Side-chain substitutions in an antibody against a Pseudomonas barrel protein

The target is a stress-response A/B barrel domain-containing protein from Pseudomonas: MSVHSVIIVWLKEPTNEEHIARLTRACESLRDIPGVREVRFGPRAELDRVSPADDTFDFGTIVTFDSLQAARDYGPHPIHQQAAQVNLQLVERFHSFYFET

The starting antibody Fv, numbered sequentially along its heavy (H:) and light (L:) chains, is: VH: EVQLVESGGGLVQPGGSLRLSCAASGYDISTYKMNWVRQAPGKGLEWMGWISAKEDKTIYADSVKGRFTFSLDTSKSTAYLQMNSLRAEDTAVYYCARQHIRGLLLYWGQGTLVTVSS VL: DIQMTQSPSSLSASVGDRVTITCKASQNINNYLAWYQQKPGKAPKALIYSASKRVSGVPYRFSGSGSGTDFTLTISSLQPEDFATYYCQQNYDTPYTFGQGTKVEIK

Structure prediction before any mutation:
């Protein structure tokens, strides 16, 4: 059983490539958290006006965990807290979802 | 830091050919569309098209379709503009511009002048 | 092809003036509209994307508005460094056409 965290992000300054680099490094650091199986992230895919898909966001992240307990332990982990601080500085808003497979 | 540098401009006779280069640094040229834009002396900007390695696709404006060819050499991080059957009205400064989010042309080269004259 | 028409073609203004430039599309382009500034002998510089969003580092006196077919670039308090030619560009459908430009001159 796998648990997946999906974060969809609207950036304060999406044209600022230094901000994208900082966000990328924060996402990469999540791979060091125990129980994290995989981290995938990147900019919105540029698909020409695919309705009804939302095309207003800037960046997406998927974190896959080995278990529900690993997902629960992720939130308070110091590495995740540091990444959350980067988000607070760079992100205008985000949506967070969890699902299992 | 992203930088684009055009080169290869110069004087050419009508009917002639010329190849322009756009050397890109500070990013992977295969990840963003490279646009070409020209500006005739004293005139406005004219979009000429783009090339994308990621989409394996090239789009040309009608004014240059059939006469101009875009290409990429990703190993040299360079975009090329091959111009054939040049005409006086092709006299312009030629820019390369890297496309960013939402179609924005965020990074531009300094431009290179092509003069087509007898 | 989508035609982009700018108004005025040129204007003269004093430092401190509020300057308004309009751009009209020949068909609905939603918010797929960018604004560029070009100084003589230089490449264009991006100012606004998605009709109203400011590029990072662009002064707050530059703002964009509009959607559909009618768009406006406003400079709230003109500075000496703002005299330049301004271009709109649509990126809704290829060819990604530019407006003809608006030259802003200092009185």
């Amino acid at each position: 059983m796998s648990v997946h965290s999906v974060i969809i992000v609207w950036l304060k300054e999406p044209t600022n490539e230094e901000h994208i680099a900082r966000l990328t490094r924060a996402c990469e650091s999540l791979r060091d958290i125990p129980g994290v199986r995989e981290v995938r992230f990147g900019p919105r895919a540029e698909l020409d006006r695919v309705s009804p898909a939302d095309d207003t966001f800037d960046f997406g992240t998927i974190v896959t965990f080995d278990s529900l307990q690993a997902a629960r332990d992720y939130g308070p982990h110091p590495i995740h807290q540091q990444a959350a601080q980067v988000n607070l500085q760079l992100v205008e808003r985000f949506h967070s979802f969890y699902f299992e497979t | 830091e992203v930088q684009l540098v055009e080169s290869g401009g110069g004087l050419v006779q009508p009917g002639g050919s010329l190849r322009l280069s756009c050397a890109a640094s500070g990013y992977d040229i295969s990840t963003y569309k490279m646009n070409w834009v020209r500006q005739a002396p004293g005139k406005g900007l004219e979009w000429m098209g783009w090339i994308s390695a990621k989409e394996d696709k090239t789009i040309y404006a009608d004014s240059v379709k059939g006469r101009f060819t875009f290409s990429l050499d990703t190993s040299k991080s360079t975009a090329y503009l091959q111009m054939n059957s040049l005409r006086a009205e092709d006299t312009a400064v030629y820019y390369c511009a890297r496309q960013h989010i939402r179609g924005l042309l965020l990074y531009w080269g300094q431009g290179t002048l092509v003069t087509v004259s007898s | 092809d989508i035609q982009m028409t700018q108004s005025p073609s040129s204007l003269s203004a004093s430092v401190g003036d509020r300057v308004t430039i309009t751009c009209k599309a020949s068909q609905n382009i939603n918010n797929y509209l960018a604004w560029y500034q070009q100084k003589p002998g230089k490449a264009p510089k991006a100012l606004i994307y998605s009709a109203s969003k400011r590029v990072s580092g662009v002064p707050y006196r530059f703002s964009g508005s509009g959607s559909g077919t009618d768009f406006t670039l406003t400079i709230s308090s003109l500075q000496p460094e703002d005299f330049a030619t301004y271009y709109c560009q649509q990126n809704y459908d290829t060819p990604y056409t530019f407006g003809q430009g608006t030259k802003v001159e200092i009185k």

All structures here are modeled, and every verdict on binding is a prediction drawn from them, not a measurement.

Round 1 makes L:Y32R in CDR-L1, where the tyrosine rests against target R49 and hydrogen-bonds to D55 (target residues carry no prefix). The variant ranks far worse than the starting design, which remains the reference, the best design so far. No reliable bound structure emerges, but a positive charge placed beside R49 is plausibly repelled.

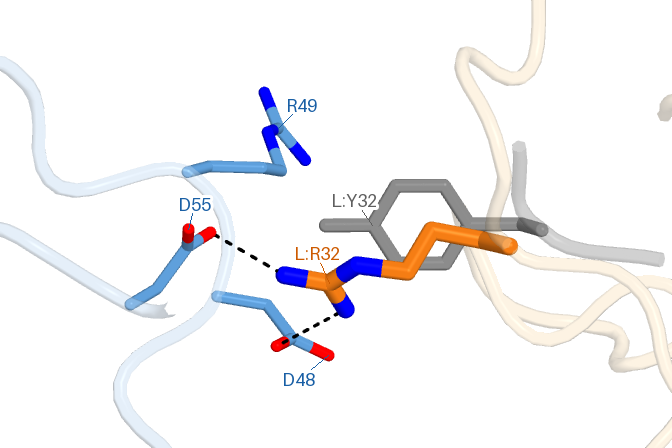
L:Y32R near target D48, R49 and D55, with the old side chain gray, the new one orange and target residues blue. Throughout, dashed lines are the polar contacts of just the one model drawn; the text counts only contacts that most of the models share.

Round 2 combines H:L104Y/H:Y107N/L:Y49L. In CDR-H3, H:L104 grazes T15 and H:Y107 lies against E17, while the framework residue L:Y49 presses on T15. The result is a large predicted loss. The complex cannot be modeled with confidence; lost aromatic packing or crowding by the new tyrosine could be responsible.

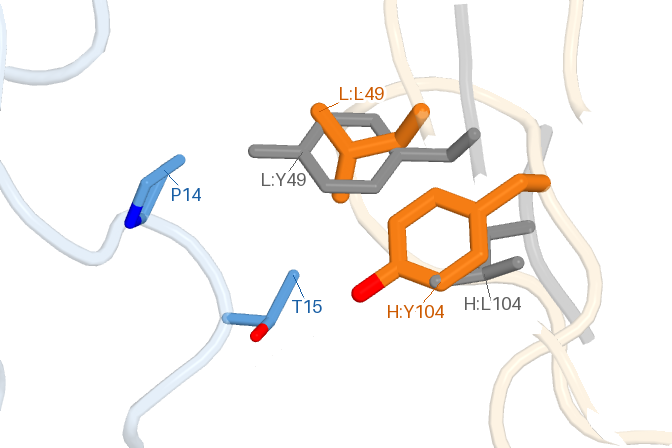
L:Y49L and H:L104Y beside target P14 and T15.

Round 3 tries H:R102K/L:Y32D/L:V55T. In CDR-H3, H:R102 forms a salt bridge with D58, hydrogen-bonds to the backbone of D55 and T56, and sits near the like charge of R44. L:Y32 contacts R49 and D55, and L:V55 in CDR-L2 brushes T15. This design ranks better and becomes the reference.

The lysine forms its salt bridge with D55, keeps the hydrogen bond to that residue's backbone, packs against R44 despite their shared charge, and bonds to E46 through its own backbone. L:D32 makes no lasting contact, and L:T55 still only brushes T15. Lysine may fit this acidic stretch better, though the three substitutions share the credit.

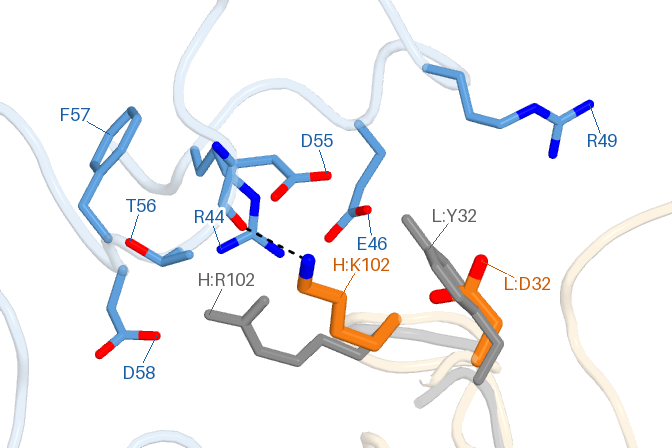
H:R102K and L:Y32D among target R44, E46, R49, D55 and D58.

Round 4 makes H:S30G at a CDR-H1 position with no stable target contact. The ranking hardly moves, and the reference stays. Glycine makes no contact either, so the interface probably has little use for this side chain.

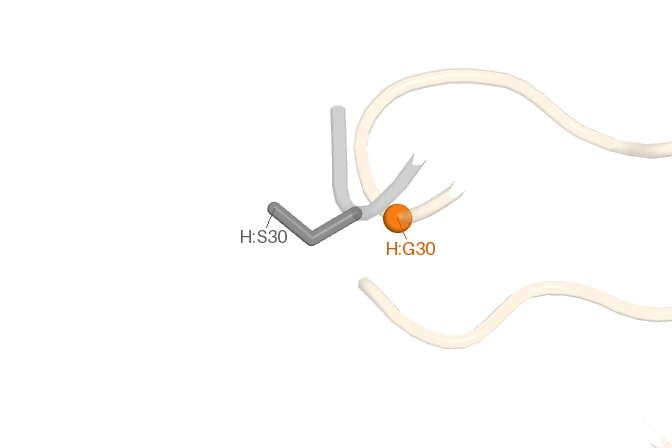
H:S30G, with no target residue near enough to draw.

Round 5 tests L:Y49L alone, replacing the ring that lies on T15. It is expected to hurt greatly. The model finds no convincing bound arrangement, which suggests that branched leucine cannot supply the broad, flat surface of tyrosine. This substitution could by itself account for round 2.

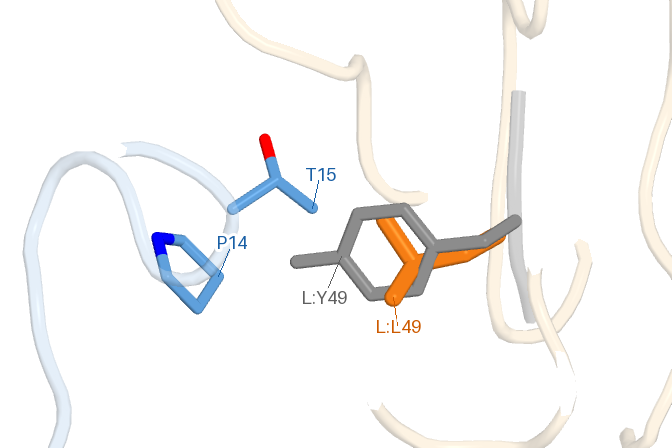
L:Y49L next to target P14 and T15.

Round 6 introduces H:K102Y, exchanging the lysine that engages R44, E46 and D55. A large predicted loss follows. There is no dependable structure to inspect, but tyrosine cannot form the D55 salt bridge, and its ring may be too bulky here.

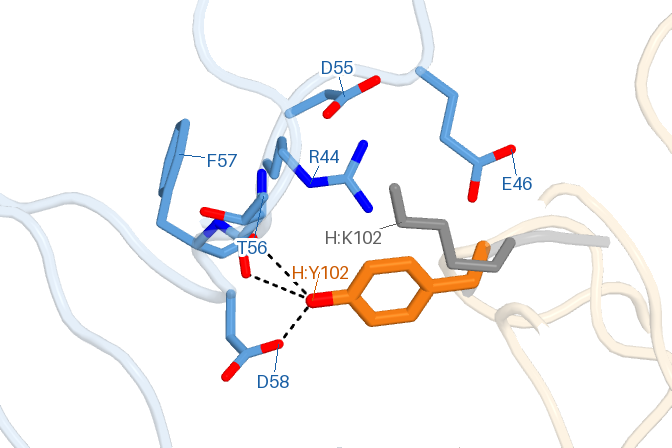
H:K102Y with target R44, E46, D55 and D58.

Round 7 applies H:Y32H/L:R54L/L:T55V. H:Y32 in CDR-H1 skims E17; in CDR-L2, L:R54 has no regular partner on the target and L:T55 grazes T15. The design ranks about level with the reference and is set aside. Valine still grazes T15 and the other new residues make no stable contact, consistent with peripheral positions.

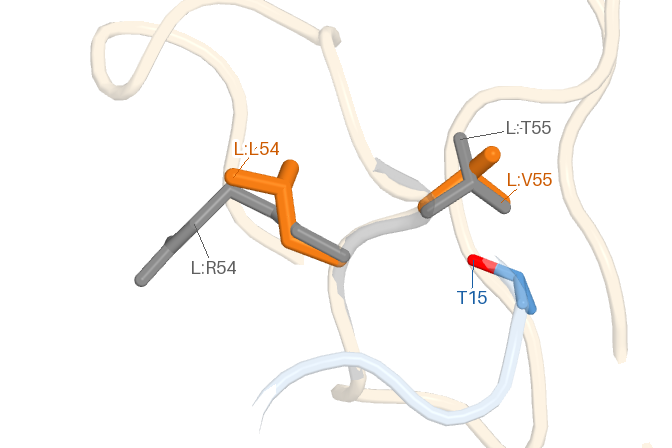
L:T55V and L:R54L shown with target T15.

Round 8 makes H:K102S, shortening the side chain that reaches D55 and lies along R44. It ranks worse. Serine only brushes R44, and its neighbors shift: H:I101 loses its packing against P14 and T15, H:H100 trades its E17 hydrogen bond for contacts with those residues, and H:E55 approaches the like-charged target E46. The lysine therefore seems to help position the loop as well as supply a charge.

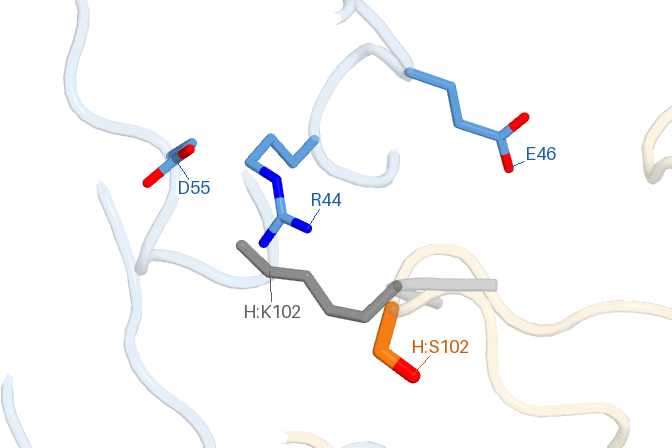
H:K102S near target R44, E46 and D55.

Round 9 combines H:K102W/L:Y49H/L:S56L. Besides the lysine paired with D55 and the tyrosine on T15, this replaces a CDR-L2 serine that hydrogen-bonds to E13, T15 and the backbone of N16. The predicted loss is large. With no trustworthy complex and several contact sites altered together, the blame cannot be apportioned.

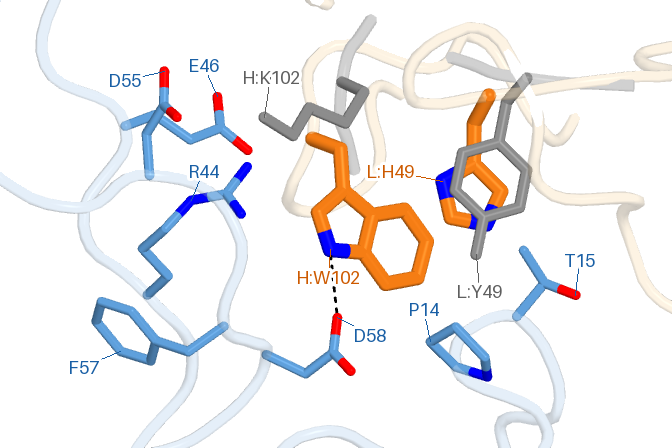
H:K102W and L:Y49H with target P14, T15, R44, E46 and D55.

Round 10 isolates H:Y32H, where the tyrosine lightly touches E17. The prediction is essentially unchanged, and the reference keeps its tyrosine. Histidine touches E17 just as lightly, so either ring appears acceptable.

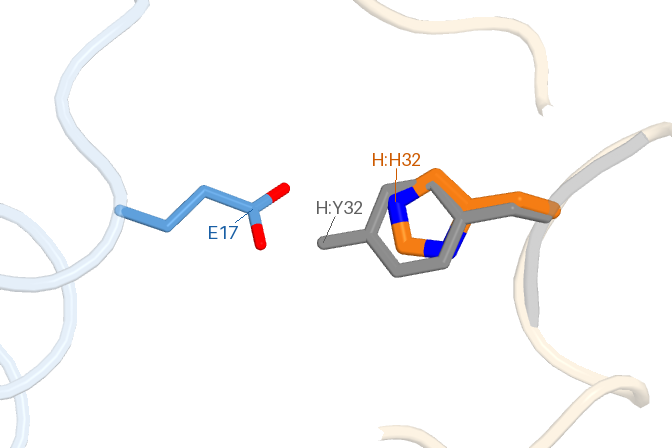
H:Y32H beside target E17.

Round 11 tries H:L106P/L:Y49W/L:Y92P. H:L106 in CDR-H3 grazes T15, L:Y49 packs against it, and L:Y92 in CDR-L3 holds R49 through packing and a backbone hydrogen bond. Together the substitutions are expected to hurt badly. The binding geometry is left uncertain; the prolines may distort their loops, and tryptophan may crowd T15.

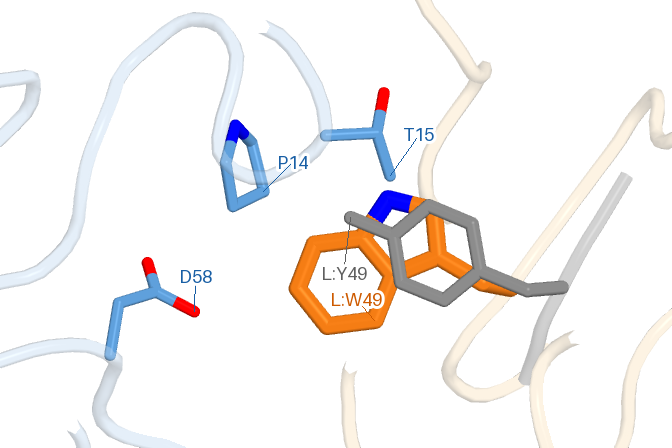
L:Y49W near target P14, T15 and D58.

Round 12 makes H:Y32S/H:R98K/H:L106N. H:R98 in CDR-H3 forms a salt bridge with E17, while H:Y32 and H:L106 make glancing contact with E17 and T15, respectively. The variant ranks far worse and yields no credible complex. Lysine keeps the charge but may lack the reach and hydrogen-bond geometry of arginine, although the other substitutions could also contribute.

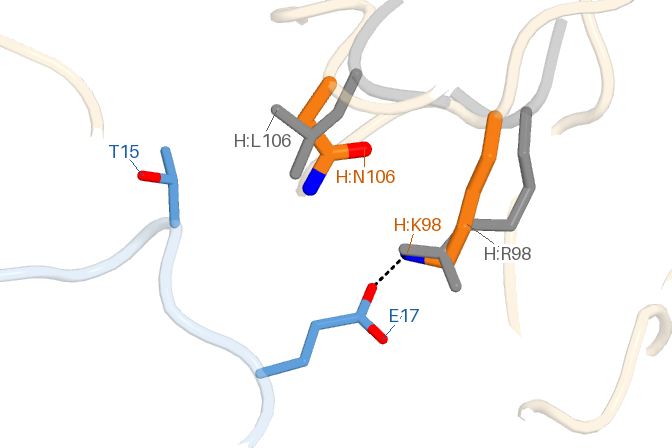
H:R98K and H:L106N with target T15 and E17.

Round 13 introduces H:H100S in CDR-H3, removing a histidine that leans on E17 and hydrogen-bonds to it. This is a predicted gain, and the variant becomes the reference. Serine scarcely reaches E17, so the contacts do not explain the improvement. A smaller residue may let the loop settle more comfortably.

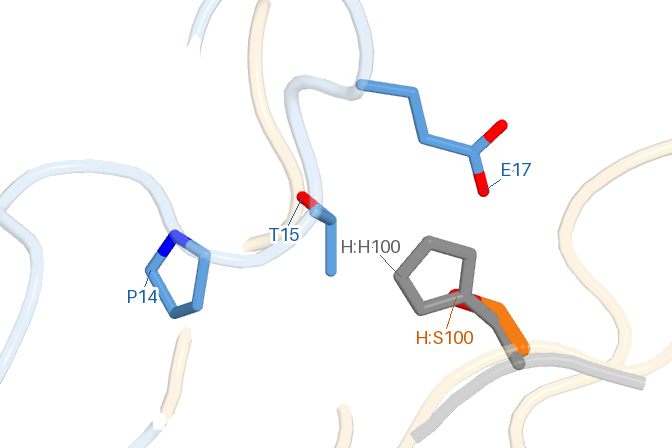
H:H100S near target P14, T15 and E17.

Round 14 combines H:S30G/L:T55V/L:Y96W. In the current reference L:T55 rests on T15, whereas H:S30 and the CDR-L3 residue L:Y96 have no persistent target contact. The set is expected to help, and all three pass into the new reference. Valine only grazes T15 and the other two remain out of contact, leaving no visible cause. The first two substitutions appeared in neutral rounds, so an indirect effect of L:Y96W is plausible, but it is not isolated.

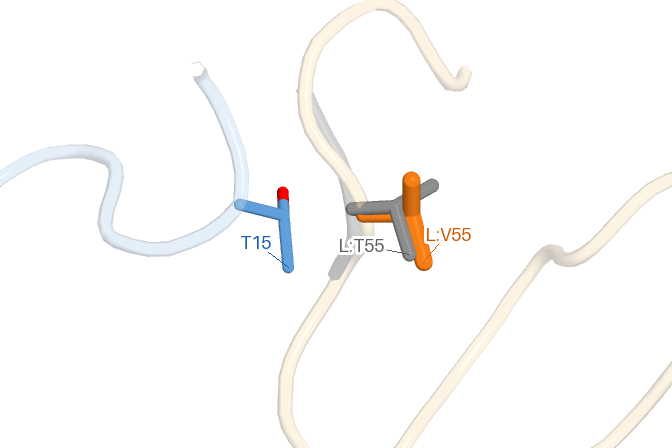
L:T55V beside target T15.

Round 15 makes L:S56I, replacing the serine that hydrogen-bonds to E13, T15 and N16. It ranks far worse. Isoleucine packs against the same residues and retains the bond from its own backbone to T15, but the side-chain hydrogen bonds vanish. Nonpolar contact is apparently a poor replacement for a hydroxyl against this polar loop.

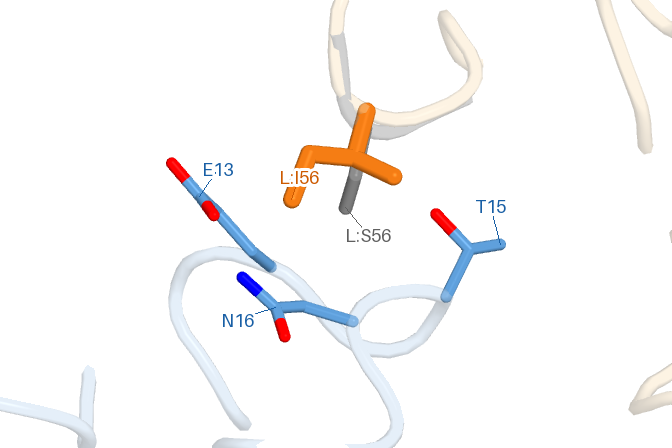
L:S56I among target E13, T15 and N16.

Round 16 applies H:I101K/H:K102G/H:Y107K, all in CDR-H3. The isoleucine covers P14 and T15, the lysine pairs with D55, and the tyrosine lies against E17. The outcome is a large predicted loss, with no well-defined complex. Although acidic target residues lie nearby, the new lysines probably cannot make up for the packing and salt bridge removed.

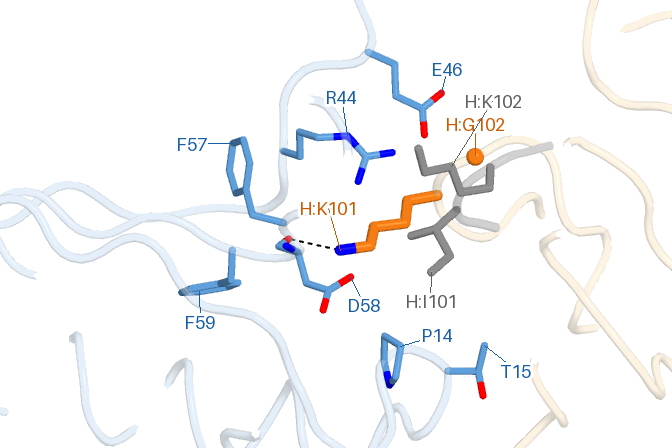
H:I101K and H:K102G with target P14, T15, R44, E46 and D58.

Round 17 tests L:D32Y/L:R54L/L:D93N. L:D32 skims R49, L:R54 makes no stable contact, and L:D93 in CDR-L3 forms a salt bridge with R49. Predicted binding stays about the same, and the reference is retained. The restored tyrosine packs against R49 and asparagine hydrogen-bonds to it, which may offset the lost charge pair.

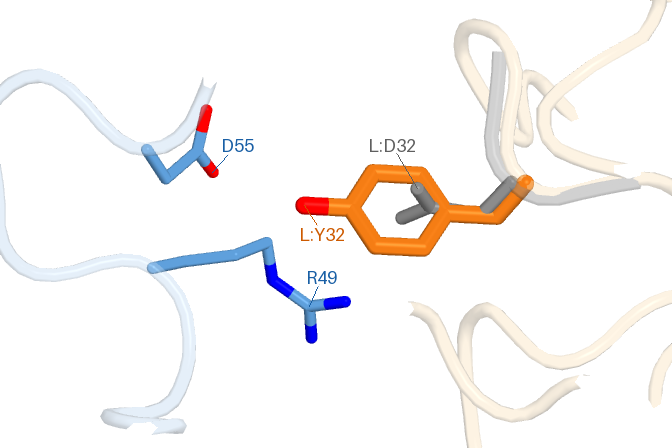
L:D32Y near target R49 and D55.

Round 18 makes H:I101V/H:K102S/L:Y92V, shrinking the isoleucine on P14 and T15, the lysine at D55 and the tyrosine on R49. The design ranks far worse. H:V101 only brushes the target; H:S102 hydrogen-bonds to R44 and, through its backbone, to E46, but loses D55; and L:V92 still packs against R49 without the backbone bond. Round 8 implicates the serine, and the valines may deepen the loss.

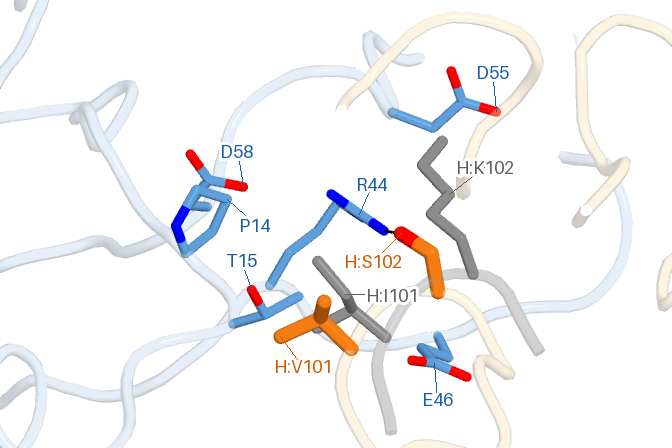
H:K102S and H:I101V with target P14, T15, R44, E46 and D55.

The best design is the reference from round 14, carrying H:S30G/H:H100S/H:R102K/L:Y32D/L:Y96W, with L:V55 back as it began. It ranks far better than the start, and its interface is predicted with moderate confidence.

Its sequence is: VH: EVQLVESGGGLVQPGGSLRLSCAASGYDIGTYKMNWVRQAPGKGLEWMGWISAKEDKTIYADSVKGRFTFSLDTSKSTAYLQMNSLRAEDTAVYYCARQSIKGLLLYWGQGTLVTVSS VL: DIQMTQSPSSLSASVGDRVTITCKASQNINNDLAWYQQKPGKAPKALIYSASKRVSGVPYRFSGSGSGTDFTLTISSLQPEDFATYYCQQNYDTPWTFGQGTKVEIK

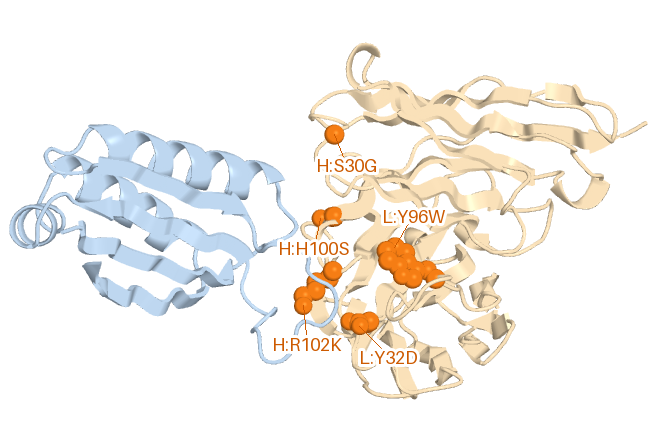
The final complex, with the target pale blue, the binder pale orange and side chains that differ from the start as orange spheres.

The predictions favor a binder that grips the target loop from E13 to N16 with both hydrogen bonds and packing. The clearest preferences are a small hydroxyl side chain at L:S56 and the aromatic ring of L:Y49, with H:I101 adding nonpolar contact on P14 and T15. On the adjoining helix, E17 is met by the positive charge of H:R98 and the ring of H:Y107, both tested only in combinations, while serine is preferred to histidine at H:100.

Among the target's charged loops, the models favor a long, positive side chain at H:102, with lysine reaching D55. Target R49 is held by L:Y92 and an acidic, or possibly neutral polar, partner at L:93. The predictions argue against arginine at L:32, leucine at L:49, a bulky nonpolar residue at L:56, and short or aromatic side chains at H:102.